# Antibody Fv variants against a Streptomycetaceae peptidase inhibitor

Target, a peptidase inhibitor from Streptomycetaceae: MTTGFFGAALALAPAAQAGAASATGYDNCASGWICFYSEKDGGGQKCQWSGNSTDTRSQCSWMRAGTNTRSVYNHTGSRFHYYHGINYTNRIGSTTAGNRGNLAGTYTIGSLCAGSCPG

Starting Fv, with heavy (HC) and light (LC) chains each numbered sequentially: VH: QVQLVQSGAEVKKPGASVKVSCKASGYTSTRDKISWVRQAPGQGIEWMGWILADGTLTNYAQKVQGRVTMTTDRSTSTAYMDLRSLRSDDTAVYYCARDRNSYDRADSVSYALDVWGQGTTVTVSS VL: DVVMTQSPLSLPVTLGQPASISCRSSQSLLDSDGNSYLNWFQQRPGQSPRRLIYKASNRASGVPDRFSGSGSGTDFTLKISRVEAEDVGFYYCMQDYETPLTFGGGTKVEIK

Backbone model:
């Protein structure tokens, strides 16, 4: 009974914070994309879009599973609006162009619209 | 406190280019945008575009698309606006201004154009 | 593009009297967070613009309380409760709801 718990490997704490800035989760959000994350600070699972989506849940498995969105990086030139319902219904809010950070974490997203969008 | 200090006045002929610098002092974040606007003599204010301070994204106003390039030098905390193929109607005072992103929550507002440079007069005449 | 229409273009005022400037947008600037993305700037003669008001009604740091902003959606007002000599200059509204950022045409405030 020795195998899985060579606890030496599991007992090694992660190294102290490196002097190099630890990559935020947002580093995987390329320019031209808006990226939504299932955990804070760009963590967890990511789904991304470069334009409007009338149904994000058909395109993003963790959104379809009902997981709340907890962070965002809008690495695009347009404000993005996000909605609880499909087809731009039940508006939640927006993230300005170039902005990133945490969200309230209390909602699921069903659609996205860039620029001038329904209220 | 943040200050934005711009390069000095320029006199150019039509067809030339101008490159205006904007150096930030004090705390600046690579998450902020630097906007460029201009104001022709006796006229209102026209937005030309912005660049993310980390240099990874630009957004140009349609009127200047194709003639403008915005860049940053992160080692000197300096943003640049290069306007090419100058015309007499490009005569203006050019400003940089910080377009600050919110750091608390991304579903809350940014605070656009909260700090302005002193302005750079560009005169385009034959 | 969001068109910002500002009135009046010229506003001569008597010292100590109130002044009011109107700004109208071609589309709503109101987001679901309850804020309208409308800003007011002051440009004194020979100076850079300075932000007075953000999110329609919030005074920027260091702005005297005689300046107030009101309105929501498409119709906005800047008020100066008692004009002082230092208030002469141009005033601009600006929306930061979407790009391109767009400004009103400006209002010249001058002492008559």
């Amino acid at each position: 009974m020795t195998t899985g718990f060579f606890g030496a490997a599991l007992a090694l704490a992660p190294a102290a914070q490196a002097g190099a800035a630890s990559a935020t989760g947002y580093d995987n959000c390329a320019s031209g994309w808006i990226c939504f994350y299932s955990e804070k600070d760009g963590g967890g699972q990511k789904c991304q879009w470069s334009g409007n989506s009338t149904d994000t849940r058909s395109q993003c498995s963790w959104m379809r599973a009902g997981t709340n969105t907890r962070s965002v990086y809008n690495h695009t030139g347009s404000r993005f609006h996000y909605y609880h319902g499909i087809n731009y219904t039940n508006r939640i809010g927006s993230t300005t162009a170039g902005n990133r950070g945490n969200l309230a974490g209390t909602y699921t997203i069903g659609s996205l619209c860039a620029g001038s969008c329904p209220g | 406190q943040v200050q934005l200090v711009q390069s000095g006045a320029e006199v150019k002929k039509p067809g030339a280019s101008v490159k205006v610098s904007c150096k930030a002092s004090g705390y600046t974040s690579t998450r902020d945008k630097i906007s460029w606007v201009r104001q022709a003599p006796g006229q209102g204010i026209e937005w030309m575009g912005w660049i993310l301070a980390d240099g990874t994204l630009t957004n140009y106003a349609q009127k200047v698309q194709g003639r403008v390039t915005m860049t940053t030098d992160r080692s000197t905390s300096t943003a640049y606006m290069d306007l090419r193929s100058l015309r007499s109607d490009d005569t203006a005072v050019y400003y940089c201004a910080r377009d600050r992103n919110s750091y608390d929550r991304a579903d809350s507002v940014s605070y656009a154009l909260d700090v302005w440079g002193q302005g750079t007069t560009v005169t385009v005449s034959s | 593009d969001v068109v910002m229409t500002q009135s009046p273009l010229s506003l001569p005022v008597t010292l100590g009297q109130p002044a009011s400037i109107s700004c109208r947008s071609s589309q709503s600037l109101l987001d679901s967070d309850g804020n309208s993305y409308l800003n007011w700037f002051q440009q004194r003669p020979g100076q850079s613009p300075r932000r007075l008001i953000y999110k329609a009604s919030n005074r920027a740091s260091g702005v005297p309380d005689r300046f107030s902003g009101s309105g929501s959606g498409t119709d906005f007002t800047l008020k100066i409760s008692r004009v002082e000599a230092e208030d002469v200059g141009f005033y601009y509204c600006m929306q930061d709801y979407e790009t391109p950022l767009t400004f009103g045409g400006g209002t010249k405030v001058e002492i008559k």

All structures and binding effects described here were computed, not measured.

## Round 1

HC R31→Y + HC T56→S was predicted to diminish binding sharply. R31 had hydrogen-bonded to the backbone of target R100 and lain against it despite their like charges, while T56 had bonded to target S31 and H75. The variant could not be placed reliably, leaving the cause unclear.

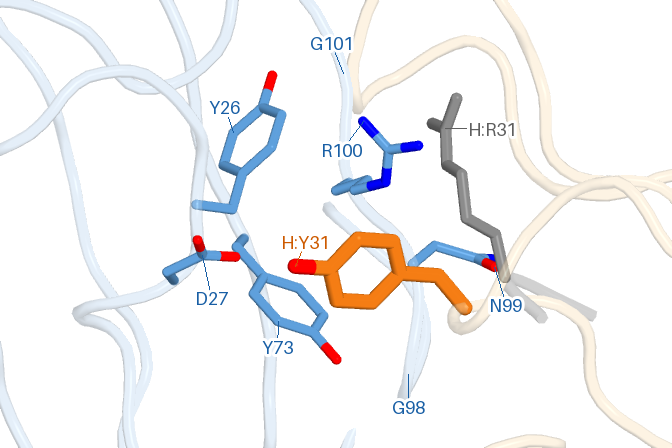
HC R31→Y near target Y26, Y73 and R100, with the old side chain gray, the new one orange and target residues blue. Dashes in these pictures mark polar contacts in a single prediction; the text counts only contacts that most of the models share.

## Round 2

With HC S102→N + LC S32→V, predicted affinity was higher, and both swaps were kept. V32, in CDR-L1, still rested against target R91 but lacked serine's hydrogen bond to the target I92 backbone. N102 only grazed target N99, whereas serine had also grazed target R100. These contacts did not explain the gain.

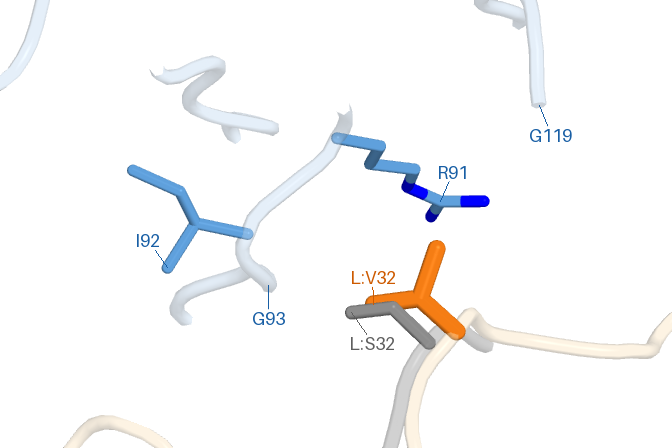
LC S32→V beside target R91, I92 and G93.

## Round 3

HC S110→T + LC V32→S left predicted binding essentially unchanged and was not adopted. T110 leaned more fully on target T96, and S32 hydrogen-bonded to target R91 and the I92 backbone. The new bonds may merely have repaid the cost of stripping water from polar groups.

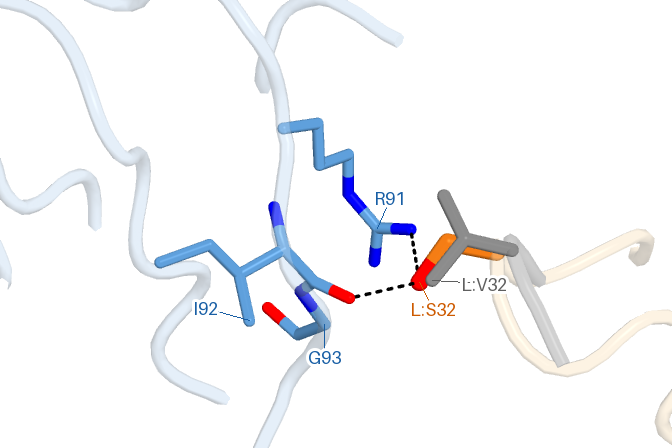
LC V32→S near target R91 and I92, with the old binder laid onto the new pose.

## Round 4

Predicted binding was far weaker with HC L52→S + HC D107→N + HC S110→D. L52 had covered target G98, and D107, in CDR-H3, had contacted target L103 and hydrogen-bonded to target Y107 and the A104 backbone. No dependable pose emerged. Shrinking the leucine or moving the negative charge toward target T96 could have been responsible.

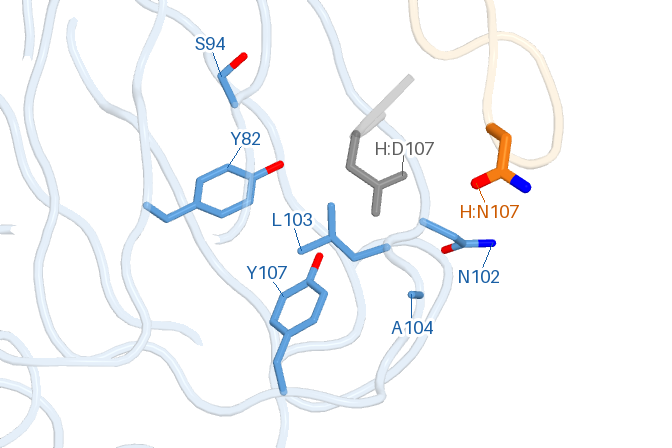
HC D107→N near target L103, A104 and Y107, with the variant laid onto the earlier pose.

## Round 5

HC A106→T + HC S110→Q was predicted to bind much worse. A106 had sat against target R100 and G101, its backbone bonded to target T95 and N102, while S110 had only brushed target T96. The variant's placement was uncertain, but a branched side chain may have crowded this close approach to the target strand.

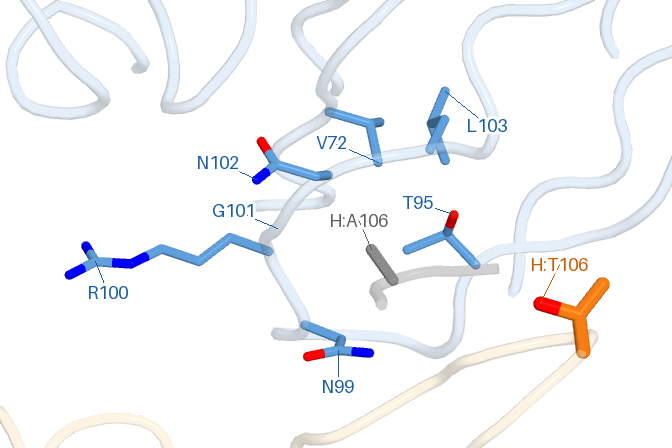
HC A106→T near target T95, G101 and N102, with the variant laid onto the earlier pose.

## Round 6

For HC D104→Y + HC R105→K, predicted affinity was much lower. R105 had lain along target L103 and A104, whereas K105 only skimmed target N102, as did both residues at HC 104. Neighboring A106 also lost contact with target R100. The pair preserved the positive charge at 105 but apparently loosened the fit of CDR-H3.

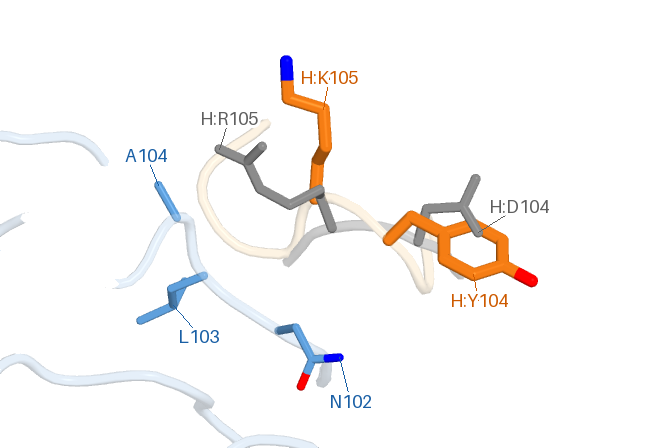
HC R105→K + HC D104→Y beside target N102, L103 and A104.

## Round 7

HC K33→Q + HC R105→Q + LC Y37→R + LC Y97→F was predicted to diminish binding greatly, and the complex was poorly defined. K33 had bonded to the target A97 backbone, and R105 had contacted target L103 and A104. Y97 had touched target H81 and bonded to target R79 and R91. Phenylalanine lacked the hydroxyl presumably used for the R91 bond, and R37, replacing a tyrosine with no stable contact, added positive charge near these arginines.

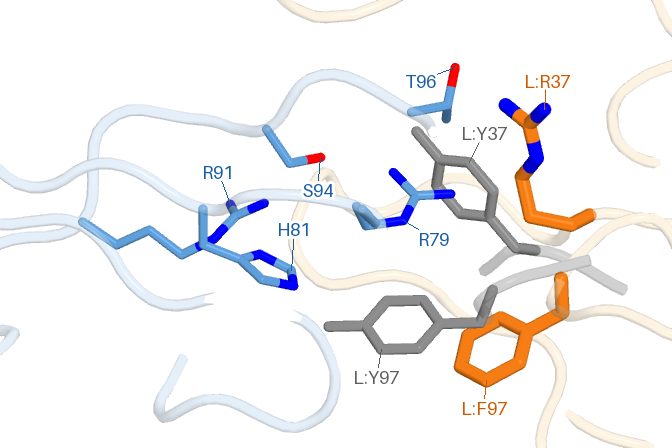
LC Y97→F + LC Y37→R near target R79, H81 and R91.

## Round 8

HC L57→F + HC R105→L + HC A106→K + LC V32→L gave far weaker predicted binding. L57 had rested on target H75 and T76, V32 on target R91, and R105 and A106 along target residues 100–104. No trustworthy pose was found. Three swaps enlarged side chains already touching the target, so crowding was plausible, particularly at 106.

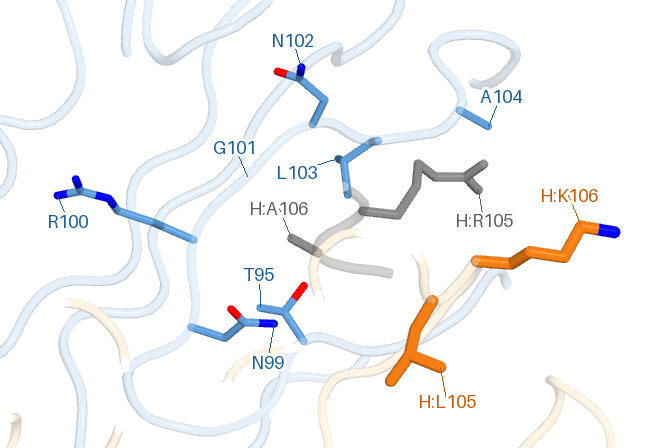
HC A106→K + HC R105→L near target R100 through A104, with the variant laid onto the earlier pose.

## Round 9

Predicted affinity was much lower after HC T56→H + HC N102→S + LC Q27→T + LC E98→H, with no reliable binding geometry. N102 had only grazed target N99, and the two LC residues had grazed target S116. T56 had bonded to target S31 and H75, making its replacement by a bulky ring one possible cause.

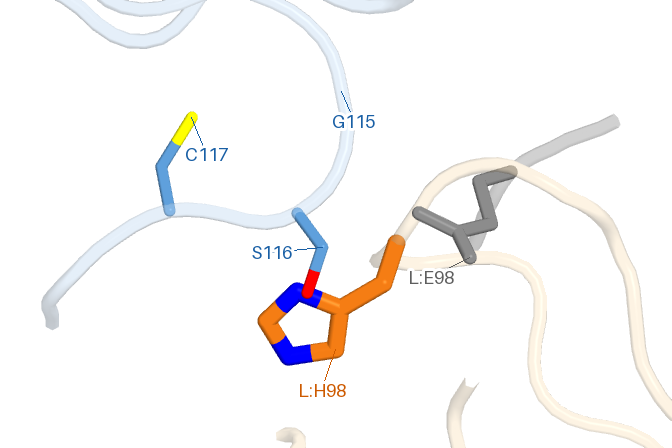
LC E98→H near target G115, S116 and C117.

## Round 10

HC L52→I + HC D107→K + HC S110→K was predicted to bind far worse and could not be positioned with confidence. Isoleucine preserved the hydrophobic character of the residue facing target G98. The lysines, however, replaced D107's hydrogen-bonding carboxylate and the small serine beside target T96, and their length and charge may have disturbed CDR-H3.

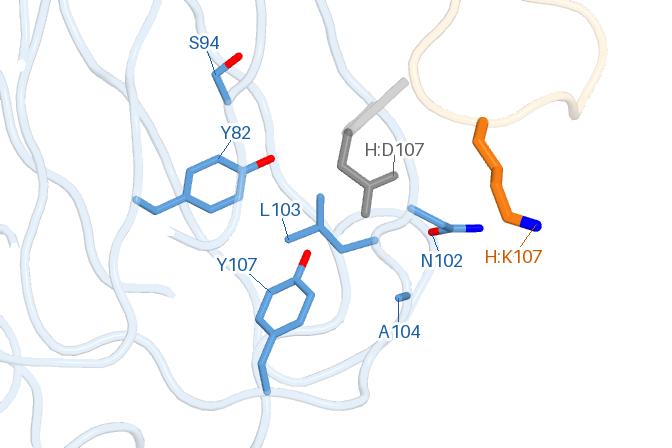
HC D107→K near target L103, A104 and Y107, with the variant laid onto the earlier pose.

## Round 11

With HC T56→S + HC R105→P + LC V32→S, predicted binding was much weaker. The pose shifted, and P105 left target L103 and A104 to take over A106's contacts with target T95, R100 and G101, also touching target V72 and N102. S56 kept the bond to target H75 but not to S31, while S32 bonded to target R91 and touched G119. Proline may have pushed the loop out of register.

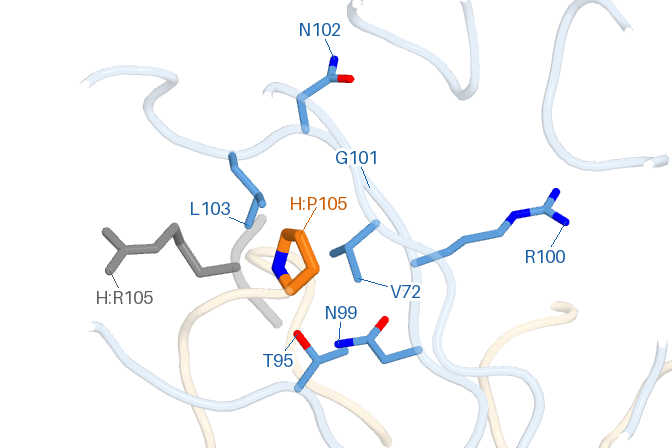
HC R105→P near target V72, T95 and G101, with the old binder laid onto the new pose.

## Round 12

HC R31→Y + HC L52→I + HC Y103→P + LC T99→N was predicted to boost binding and became the best design so far. Y31 stayed against target R100, losing a hydrogen bond but also the like-charge pairing. P103 formed a backbone bond to target N102, where tyrosine had made no lasting contact, perhaps by stiffening the loop. I52 still covered target G98, and LC N99 kept the bond to target G77.

Elsewhere, HC K33 and HC N101 gained bonds to target N99 and R100, respectively, and LC V32 reached target I92, while HC R105 left target L103 and A104. No single swap could be credited, but Y31 and I52, seen in rounds 1 and 10, were evidently tolerated here.

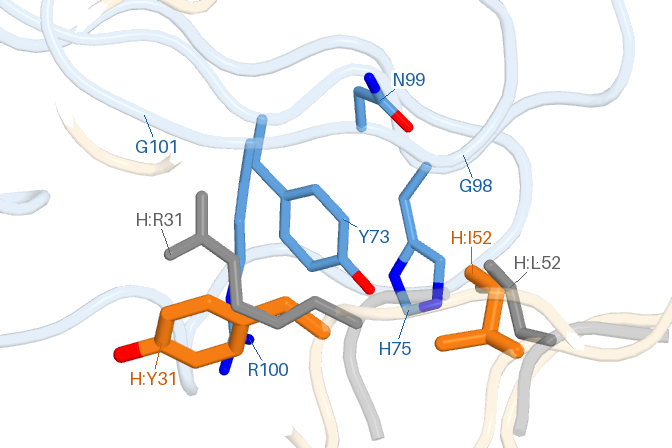
HC R31→Y + HC L52→I near target Y73, G98 and R100.

## Round 13

HC K33→Q + LC V32→Y gave much lower predicted affinity. Q33 kept the bond to the target A97 backbone but lost the one to target N99. Y32 touched target R91 and I92 just as valine had, and HC T56 regained its bond to target S31. The lost bond, the lost charge or tyrosine's bulk might have contributed.

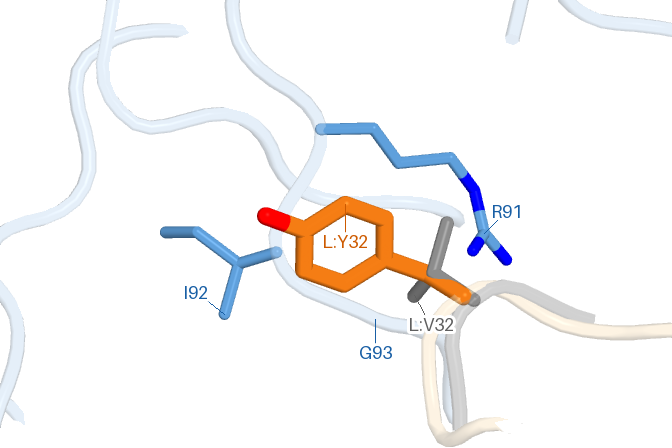
LC V32→Y beside target R91, I92 and G93.

## Round 14

Predicted binding was far weaker for HC L57→D + LC V32→I, whose pose remained unresolved. Isoleucine added just one carbon beside target R91 and I92. Aspartate was the more drastic change, putting a water-seeking carboxylate where leucine had covered target H75 and T76.

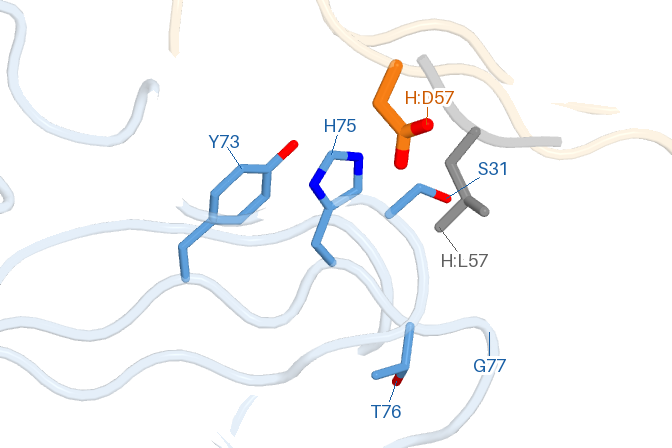
HC L57→D near target Y73, H75 and T76.

## Round 15

HC L57→R + HC N101→D + HC S110→N + LC D96→Y was predicted to diminish binding severely, and no convincing complex formed. N101 had contacted target N99 and bonded to the R100 backbone, a bond that aspartate could not donate. D96 had bonded to target R79 through its backbone, and S110 had brushed target T96 and N99. All three L57 replacements accompanied large losses, although none was tested alone.

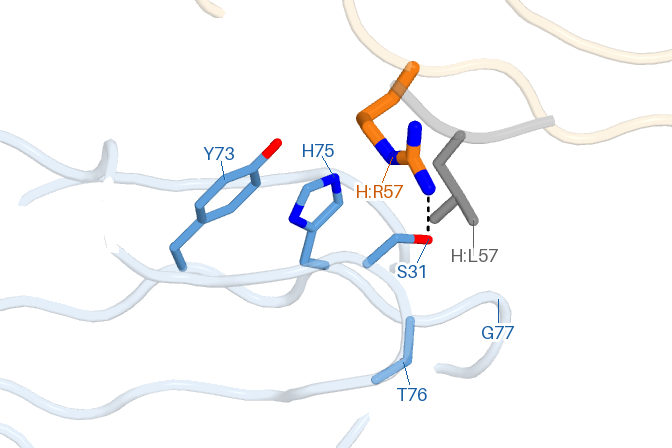
HC L57→R near target Y73, H75 and T76.

## Round 16

LC D31→E + LC L101→Y was predicted to bind better and was carried forward. E31 retained the salt bridge to target R91 and the hydrogen bond to target S94, and its longer side chain also lay over target G93. Neither residue at LC 101 made steady contact. HC W50 gained target G98, while HC D107, LC D96 and LC N99 each lost a hydrogen bond. Glutamate's reach may have helped, though an indirect effect of Y101 remained possible.

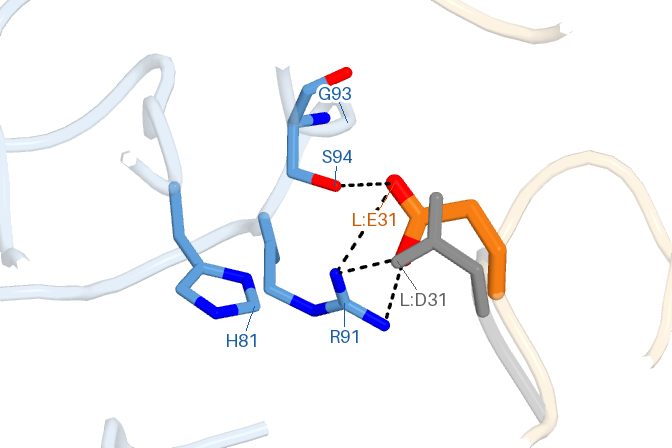
LC D31→E beside target R91, G93 and S94.

## Round 17

Predicted affinity was higher with HC R100→Y + LC L30→M + LC N35→D, and these swaps were retained. HC Y100 grazed target N99 as arginine had, M30 lost leucine's faint contact with target R91, and position 35 remained off the interface. Direct contacts did not account for the gain, but the more negative net charge may have suited this arginine-rich surface.

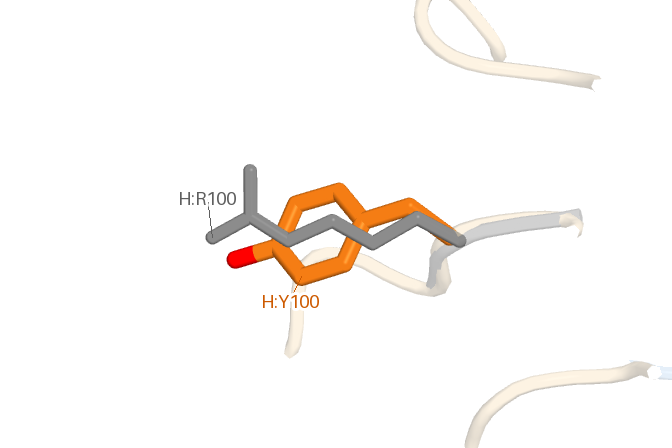
HC R100→Y, with no target residue close enough to be drawn.

## Final design and target preferences

The round 17 design was the best overall, with a confidently modelled interface and far stronger predicted binding than the start.

Final sequence: VH: QVQLVQSGAEVKKPGASVKVSCKASGYTSTYDKISWVRQAPGQGIEWMGWIIADGTLTNYAQKVQGRVTMTTDRSTSTAYMDLRSLRSDDTAVYYCARDYNNPDRADSVSYALDVWGQGTTVTVSS VL: DVVMTQSPLSLPVTLGQPASISCRSSQSLMEVDGDSYLNWFQQRPGQSPRRLIYKASNRASGVPDRFSGSGSGTDFTLKISRVEAEDVGFYYCMQDYENPYTFGGGTKVEIK

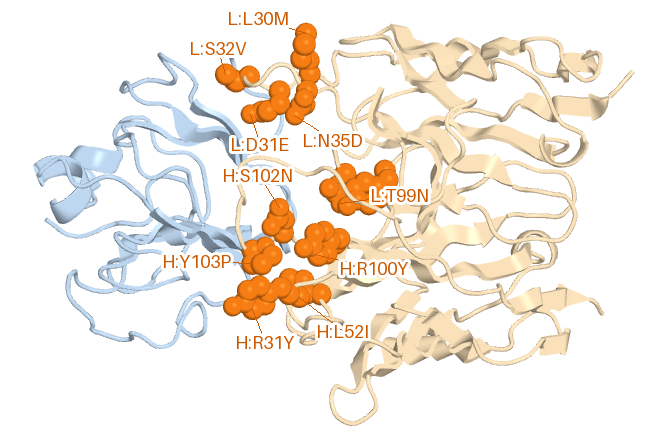
The final complex, with the target pale blue, the binder pale orange and side chains differing from the start as orange spheres.

The predictions favored a close fit along target residues 97–103. HC W50 and I52 supplied hydrophobic cover for target G98, and HC K33 and N101 supplied hydrogen-bond donors. HC P103 and the small A106 paired with the target N102 backbone, beside D107 on target L103. Nearby, target H75 and T76 suited the aliphatic HC L57, with HC T56 bonding to H75 and HC N59 to target G77.

Target arginines were best met by acidic or uncharged partners: HC D54 and Y31 at R100, LC E31 and the compact V32 at R91, and LC Y97 at R79.

Because swaps were always combined, the cautions remain tentative. The predictions disfavored variants that enlarged HC A106 or LC V32, put charge or an aromatic ring at HC 57, or replaced HC K33, T56, N101, R105 or D107.